The binder, an antibody Fv, covers a patch on an ACT domain-containing protein from Gudongella that takes in one face of a helix, the strands beside it and adjoining loops. The patch mixes charged side chains, hydrophobic ones and exposed backbone.

Target sequence: MTKTLHAMVKNGPESLMRITGLMKRRGCEVKSLRLELDEDSSMSTLVITLGANDDEMDNIIMQMRRFQDVFQLIEKYN

Starting design: VH: EVQLVESGGGLVQPGGSLRLSCAASGFTVSDYDIHWVRQAPGKGLEWVGALQVNGNTLYNSNLKSRFTISRDTSKNTVYLQMNSLRAEDTAVYYCARGLSPTTFHILAYWGQGTLVTVSS VL: DIQMTQSPSSLSASVGDRVTITCRASESIEFELSWYQQKPGKAPKLLIYNADKLESGVPSRFSGSGSGTDFTLTISSLQPEDFATYYCKQVTLTSITFGQGTKVEIK

Backbone model:
């Protein structure tokens, strides 16, 4: 089952390292990942597509939302 | 039973400040995103901002950061500090909680609102 | 910012009528839309989330549909207690925005 997360993150490369470290620790299959910096701010848009079931996705969302660098997180359905 | 109760509204002069309270019961405020939504008399709903579980805040860009959202976990209460108030800030202010910790932007629980009137 | 435009701004209908309210987003919001009911003097009440999912305790005469930019709230058989103003709400990474509202009056 494929799920996509959209996140607004601060310090994009560091946030990416932390988020991908979480994915590795959880054994999540990362299907795609894109990070785009906003030229006018220190914020970045992260789009990450995972192979996960609903319970795994909820756990990942709850953990990502505890990161200080994550400001907005939206789950997209495919 | 999840409940939210706003207080602290009243009459204030332009340029003044006011702090609203949102007292929560039936859940711990630091486990959910808490939102403020306002409604001017006879007008629609306008999102003011949110305090997220990680302590970060988000604000409606149109409000120009005159408002600050904070919490006191020992009182299970969220605050909206409003500064440099203007007549257009006259509204009923609601606090709201998301449906669940993972569906935090779907506003399922609302307080009754508190009226703020900004007038000379 | 994304603008949300509701149509109509108001309507009058009889008990038993099928009522349709639309909400249009200025950009695609996929399924990130919810519907709220507000009666005079009361806080808003969640009806529909994720475009088509009915909140617990909401009567089955309410339904939502749509994706992308065009969304619809339908009341299949209007009841006297459905007199209210209805709002759509979107969420994106950059904004949370309500539509301007649709007032439903019972004839």
């Amino acid at each position: 089952m494929t799920k996509t997360l959209h996140a607004m993150v601060k310090n994009g490369p560091e946030s990416l390292m932390r988020i991908t470290g979480l994915m590795k620790r959880r054994g999540c299959e990362v299907k795609s990942l894109r990070l785009e910096l906003d030229e006018d701010s220190s914020m970045s848009t992260l789009v990450i597509t995972l192979g996960a079931n609903d319970d795994e996705m909820d756990n990942i969302i709850m953990q990502m939302r505890r990161f200080q660098d994550v400001f907005q997180l939206i789950e997209k359905y495919n | 039973e999840v409940q939210l109760v706003e207080s602290g509204g009243g009459l204030v002069q332009p340029g003044g400040s006011l702090r609203l309270s949102c007292a929560a019961s039936g859940f711990t405020v630091s486990d959910y995103d808490i939102h403020w939504v306002r409604q001017a008399p006879g007008k629609g709903l306008e999102w003011v901002g949110a305090l997220q579980v990680n302590g970060n805040t988000l604000y409606n860009s149109n409000l120009k950061s005159r408002f600050t959202i904070s919490r006191d976990t020992s009182k299970n209460t969220v605050y909206l500090q409003m500064n440099s108030l203007r007549a257009e800030d006259t509204a009923v202010y609601y606090c709201a909680r998301g449906l669940s910790p993972t569906t935090f932007h779907i506003l399922a629980y609302w307080g009754q609102g508190t009226l703020v009137t900004v007038s000379s | 910012d994304i603008q949300m435009t509701q149509s109509p701004s108001s309507l009058s209908a009889s008990v038993g009528d099928r009522v349709t309210i639309t909400c249009r987003a200025s950009e695609s919001i996929e399924f990130e839309l919810s519907w709220y009911q507000q009666k005079p003097g009361k806080a808003p009440k969640l009806l529909i989330y994720n475009a088509d999912k009915l909140e617990s305790g909401v009567p089955s005469r309410f339904s939502g549909s749509g994706s992308g930019t065009d969304f619809t709230l339908t009341i299949s058989s209007l009841q006297p207690e459905d007199f209210a103003t209805y709002y759509c709400k979107q969420v994106t990474l950059t904004s949370i925005t309500f539509g301007q509202g649709t007032k439903v009056e019972i004839k």

Every structure and change in binding described here comes from a computer prediction of the interface, and none has been measured. Numbering runs sequentially along each chain. Binder residues are marked VH or VL, and all others belong to the target.

## Variant 1

What does VH N54D do to the binder's predicted affinity?

Result: It lowers it sharply. VH Asn54, in CDR-H2, hydrogen-bonds to the backbone of target Arg65, Phe67 and Val70, where the helix gives way to a loop. With aspartate, no reliable binding pose emerges. Asparagine's amide can donate hydrogen bonds to backbone carbonyls and a carboxylate cannot, which probably explains the loss. The starting design stays.

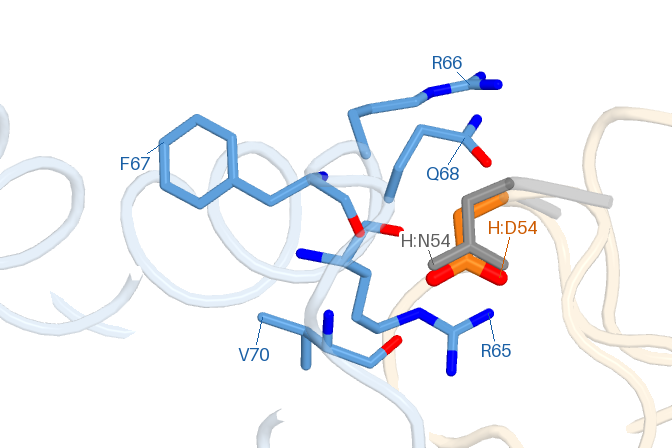
VH N54D laid onto the earlier design's pose near target Arg65 to Gln68 and Val70, with the old side chain gray, the new one orange and target residues blue. In every panel, a dashed line is a polar contact in that particular model; some don't hold up in repeat predictions, and the text doesn't count them.

## Variant 2

Should I expect VH L58F to boost binding?

Result: No, expect little change. VH Leu58, in CDR-H2, rests against target strand residues Phe71 and Gln72, while phenylalanine keeps only Gln72. VH Gln52 also stops leaning on Phe71, but VL Val91 reaches Ile74. The ring seems to fit without adding anything, and it is not kept.

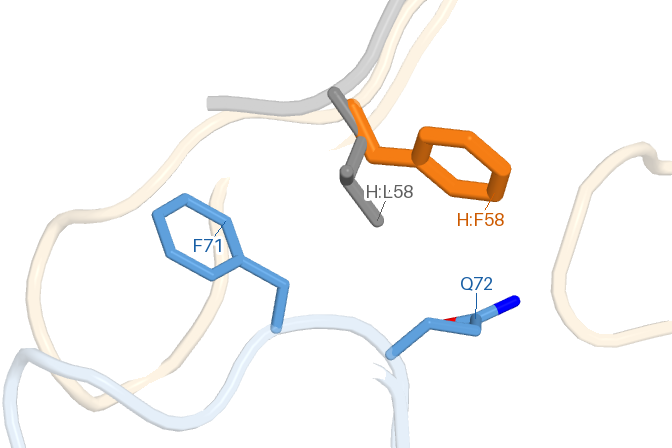
VH L58F beside target Phe71 and Gln72.

## Variant 3

With VH D31E, VH N56P and VL L93I, is the binder predicted to attach better?

Result: No, far less well, and its placement becomes uncertain. VH Asp31 had a salt bridge to target Arg66, VH Asn56 bonded to the backbone of Gln68 and Val70, and VL Leu93 lay across the strands. Proline cannot donate hydrogen bonds and may distort CDR-H2, making it a plausible culprit, though the mutations cannot be separated. All are dropped.

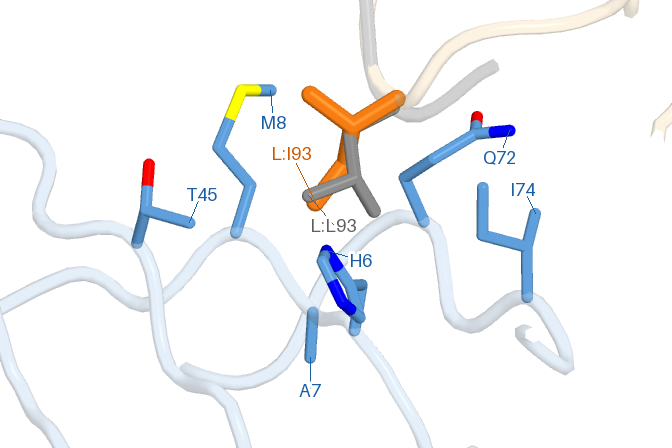
VL L93I among target His6, Ala7, Met8, Thr45, Gln72 and Ile74.

## Variant 4

What do VH Q52F, VH L58Y and VL V91W do to predicted affinity?

Result: They lower it greatly, leaving no dependable pose. VH Gln52 and VH Leu58 both met target Phe71, and VL Val91 sat just at the fringe of Gln72 and Ile74. Adding so much aromatic bulk along one strand may overcrowd it, but no single mutation can be blamed. None is kept.

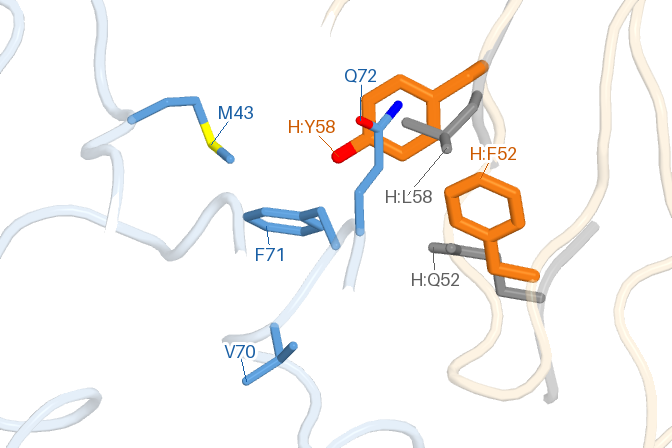
VH Q52F and VH L58Y near target Met43, Val70, Phe71 and Gln72.

## Variant 5

Should I expect VH D33E to strengthen binding?

Result: No, expect a decline. VH Asp33, in CDR-H1, forms a salt bridge with Arg65 on the target helix, and so does glutamate. However, VH Val53 loses touch with Arg65 and VL Leu93 with Met8, although VL Val91 gains Ile74. The longer side chain may keep the charge pair at the expense of the surrounding fit. Aspartate stays.

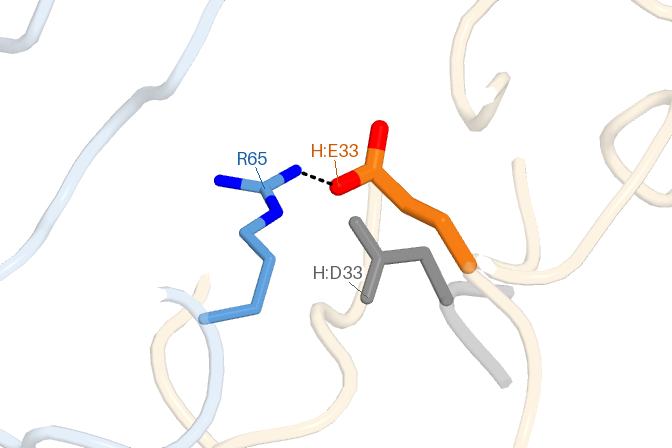
VH D33E with target Arg65.

## Variant 6

After VH N56D, is the binder predicted to hold the target better?

Result: No, less well. In CDR-H2, VH Asp56 still touches target Phe71 but trades asparagine's bonds to the Gln68 and Val70 backbone for one to the backbone of Asp69, bringing negative charges close together. VH Gln52 and VH Asn54 lose backbone bonds too. Repulsion and the missing amide donor are the likely causes, and the mutation is dropped.

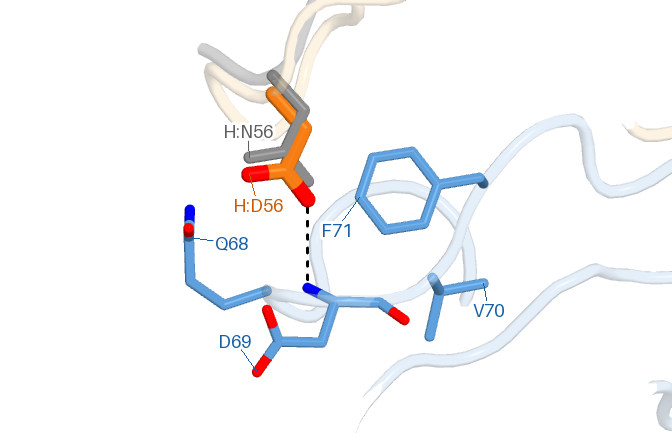
VH N56D beside target Gln68, Asp69, Val70 and Phe71.

## Variant 7

What does VL E32D do to predicted affinity?

Result: It raises it. VL Glu32, in CDR-L1, lay against target Ile74, whereas the shorter aspartate forms a salt bridge with Lys76. VL Val91 takes up contact with Ile74, while VH Gln52 lets go of Phe71. The charge seems better placed, leaving a hydrophobic side chain to meet the isoleucine. This becomes the best design so far.

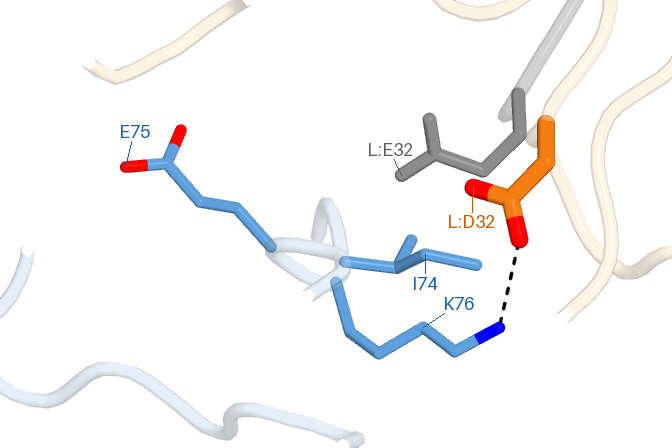
VL E32D near target Ile74, Glu75 and Lys76.

## Variant 8

Should I expect VH D33T, VL V91G and VL L93N to improve binding?

Result: No, expect a steep decline, with no trustworthy pose. The mutations remove the charge that paired with target Arg65, the side chain that met Ile74, and the leucine that covered His6, Ala7, Met8, Gln72 and Ile74. Any of these losses could matter, and all three mutations are discarded.

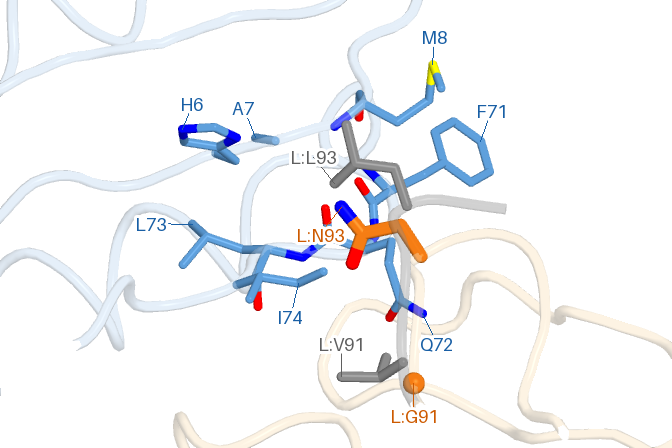
VL L93N and VL V91G laid onto the earlier design's pose, near target His6 to Met8 and Phe71 to Ile74.

## Variant 9

Does VH T102N make the binder attach better in the prediction?

Result: No, about as before. VH Thr102, in CDR-H3, sits against Asp58 and Ile61 of the target helix. Asparagine bonds to the Asp58 backbone and touches Ile61, Met62 and Arg65. Meanwhile VH Pro101 loses Met62, and VH Phe104 shifts from Arg65 and Leu73 to Gln72. Gains and losses appear to cancel, so threonine stays.

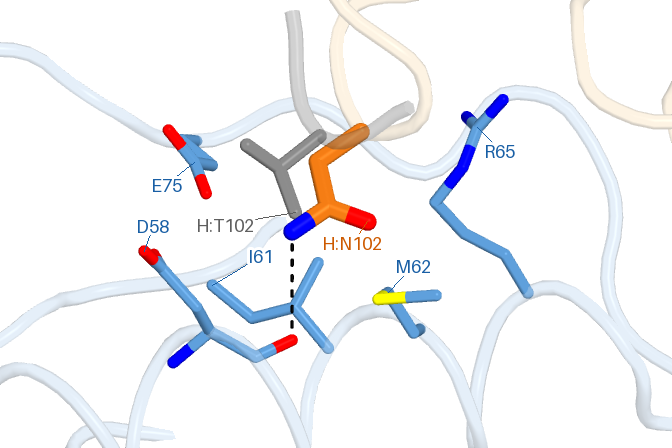
VH T102N with target Asp58, Ile61, Met62, Arg65 and Glu75.

## Variant 10

What does VH D33E do to predicted affinity now that VL Asp32 is present?

Result: It lowers it again. This time glutamate gives up the salt bridge and only grazes target Arg65 and Gln72, and VL Thr92 loses its backbone bond to Gln72. New hydrogen bonds from CDR-H2 evidently do not compensate. Since glutamate does worse with or without the bridge, side-chain length seems to matter as well as charge. Aspartate stays.

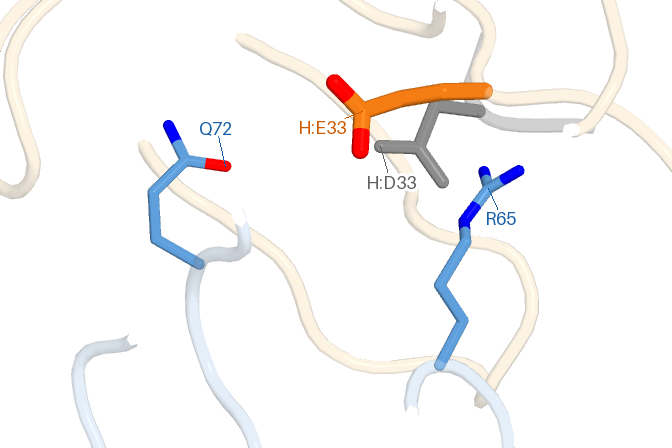
VH D33E near target Arg65 and Gln72.

## Variant 11

Should I expect VH Q52L to boost binding?

Result: Yes, a boost is likely. In the best design so far, VH Gln52 in CDR-H2 only skims target Val70, Phe71 and Gln72. Leucine settles against Gln72, as does VH Phe104, which leaves Arg65 and Leu73. VL Thr94 reaches Met8, while VL Thr92 loses its bond to Gln72. Swapping an underused polar group for a compact hydrophobic one plausibly improves the fit. The mutation is carried forward.

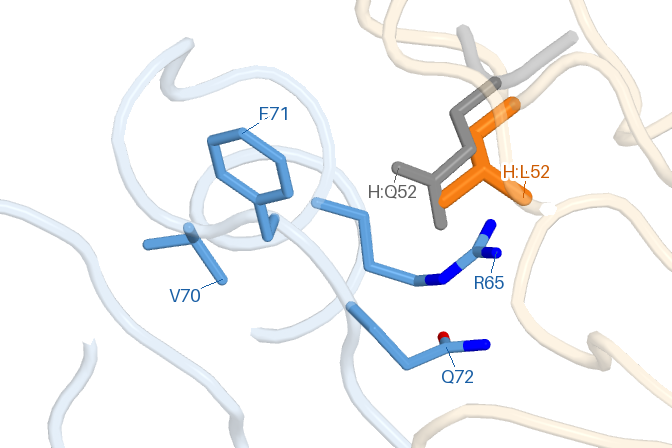
VH Q52L with target Arg65, Val70, Phe71 and Gln72.

## Variant 12

Is the binder predicted to attach better after VH T103N?

Result: No, less well. VH Thr103, in CDR-H3, only brushes target Glu75, and asparagine adds a hydrogen bond to Tyr77. Other contacts shift: VH Leu52 gains Phe71 and VH Phe104 moves from Gln72 to Arg65, while VL Val91 loses Ile74 and VL Thr94 loses Met8. The new bond may cost more in fit along the strands than it returns. This variant is set aside.

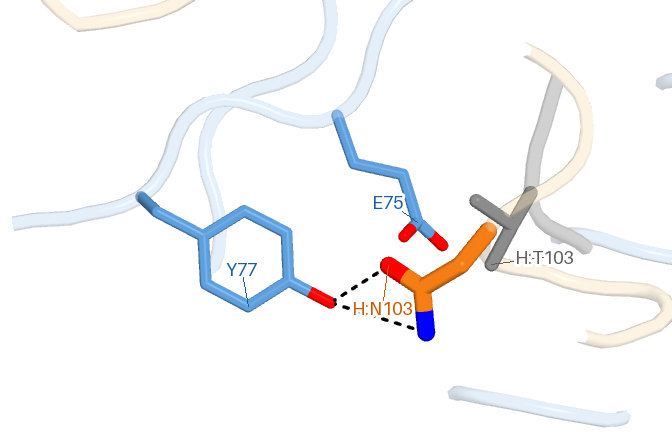
VH T103N near target Glu75 and Tyr77.

## Variant 13

What does VL F31L do to predicted affinity?

Result: Nothing meaningful. VL Phe31, in CDR-L1, lies at the margin of target Tyr77 and Asn78. Leucine makes closer contact with Asn78, and nothing else changes. Contact with this end of the target chain seems to count for little, and phenylalanine stays.

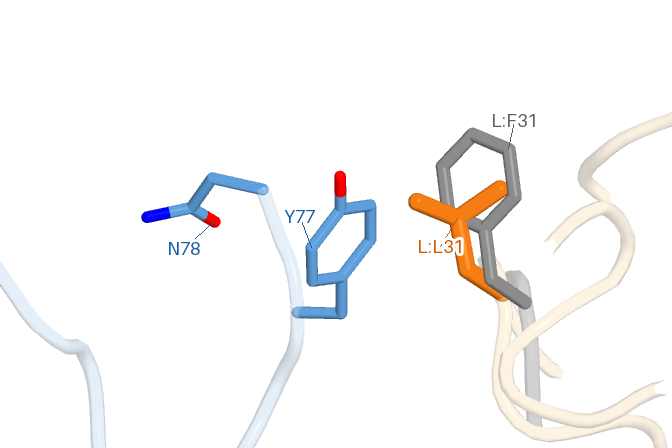
VL F31L beside target Tyr77 and Asn78.

## Variant 14

Should I expect VH G98T, VH L99I and VH T103N together to boost binding?

Result: Yes, a gain is likely, though direct contacts do not explain it. In CDR-H3, VH positions 98 and 99 make no lasting contact with the target before or after, and VH Asn103 only grazes Arg65 and Glu75. Elsewhere, VH Leu52 gains Phe71 and VH Asn56 bonds to the Val70 backbone, while VL Thr94 loses Met8.

VH T103N alone was unfavorable, so one or both of its companions must matter, perhaps because beta-branched side chains steady the loop. All three are carried into the best design so far.

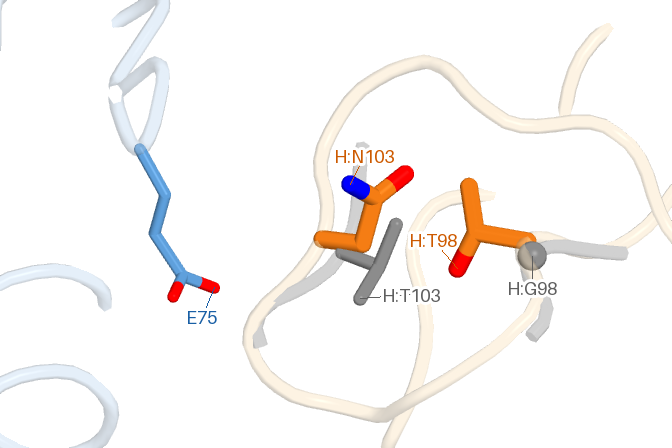
VH T103N and VH G98T, with target Glu75.

## Variant 15

With VH S30L, is the binder expected to attach better?

Result: No, much as before. VH Ser30, in CDR-H1, has no regular partner on the target. The leucine variant bonds to Arg66 through its backbone, and VL Phe31 picks up Asn78. The leucine side chain itself finds nothing to rest on, which may explain the flat outcome. Serine stays.

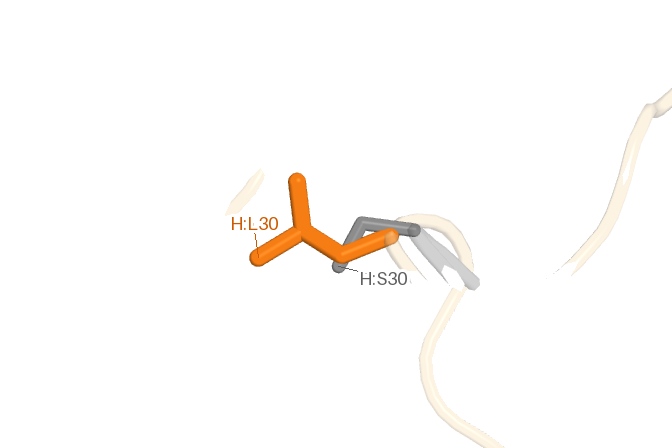
VH S30L, with no target residue close enough to be drawn.

## Variant 16

What do VH L58H, VL K53V and VL L93I do to predicted affinity?

Result: They lower it substantially. VH His58 trades leucine's contact with target Gln72 for contact and a backbone bond with Phe71, which VH Leu52 no longer touches. In CDR-L2, VL Lys53 lay along Tyr77 and hydrogen-bonded to it, and valine does neither. VL Ile93 keeps most of leucine's contacts, exchanging Thr45 for Met8. Losing the grip on Tyr77 and unsettling the fit around Phe71 are both plausible causes. None of the mutations is kept.

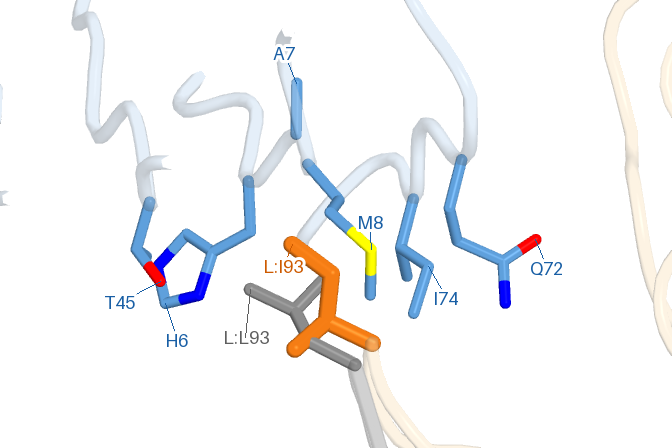
VL L93I against target His6, Ala7, Met8, Thr45, Gln72 and Ile74.

## Variant 17

Should I expect VH N103W to improve binding?

Result: No, expect a decline. Tryptophan presses against target Glu75, which VH Asn103 scarcely reached. CDR-H2 rearranges, gaining some strand contacts, but VH Asn54 loses its bond to the Arg65 backbone and VH Asn56 its bond to the Gln68 backbone. The bulky ring may nudge the binder out of register with that loop. Asparagine stays.

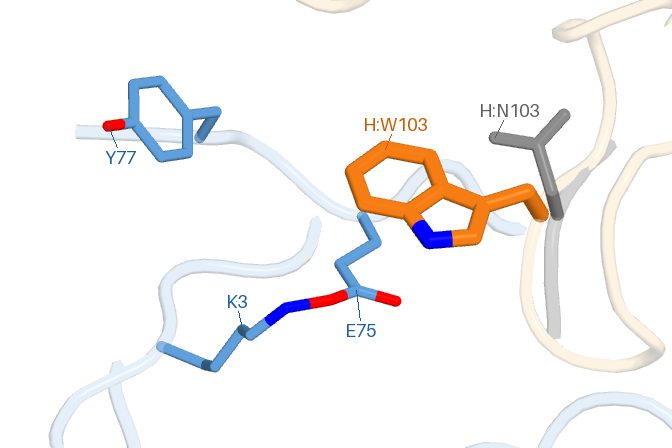
VH N103W near target Lys3, Glu75 and Tyr77.

## What does this target want from a binder?

The best design overall is variant 14, carrying VH Q52L, G98T, L99I and T103N with VL E32D. It is predicted to bind far better than the starting design, with a confidently modelled interface.

Final design: VH: EVQLVESGGGLVQPGGSLRLSCAASGFTVSDYDIHWVRQAPGKGLEWVGALLVNGNTLYNSNLKSRFTISRDTSKNTVYLQMNSLRAEDTAVYYCARTISPTNFHILAYWGQGTLVTVSS VL: DIQMTQSPSSLSASVGDRVTITCRASESIEFDLSWYQQKPGKAPKLLIYNADKLESGVPSRFSGSGSGTDFTLTISSLQPEDFATYYCKQVTLTSITFGQGTKVEIK

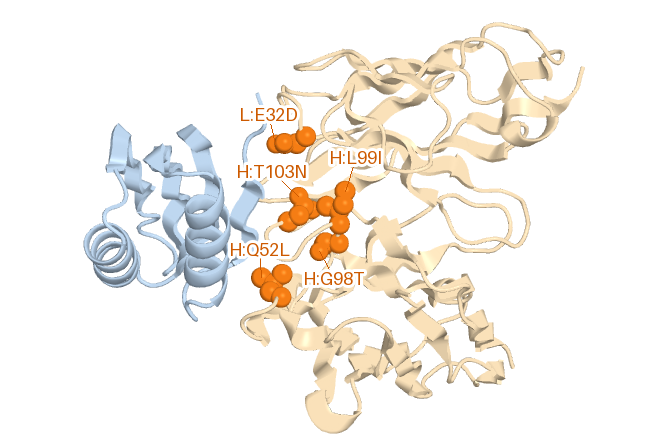
The final complex, with the target pale blue, the binder pale orange and side chains that differ from the start shown as orange spheres.

The predictions favor neutral amides at VH 54 and 56, where asparagines bond to the target backbone between Arg65 and Val70. They also favor short acids facing the target's positive charges: VH Asp33 for Arg65, and VL Asp32, joined by VL Glu30, for Lys76.

Along the strands, the favored design uses medium-sized hydrophobic side chains. VH Leu52 meets Phe71, VH Leu58 meets Gln72, VL Val91 meets Ile74, and VL Leu93 spans His6, Ala7, Thr45, Gln72 and Ile74. VH Pro101 and VH Thr102 cover the helix, and VL Lys53 holds Tyr77. In CDR-H3, VH Thr98, Ile99 and Asn103 are supported only as a set.

The predictions argue against aspartate at VH 54 or 56, the longer glutamate at VH 33, tryptophan at VH 103, and several aromatics added at once along the strand. Extra contacts at the rim bring no predicted gain, and a new hydrogen bond is worth judging by what it displaces elsewhere.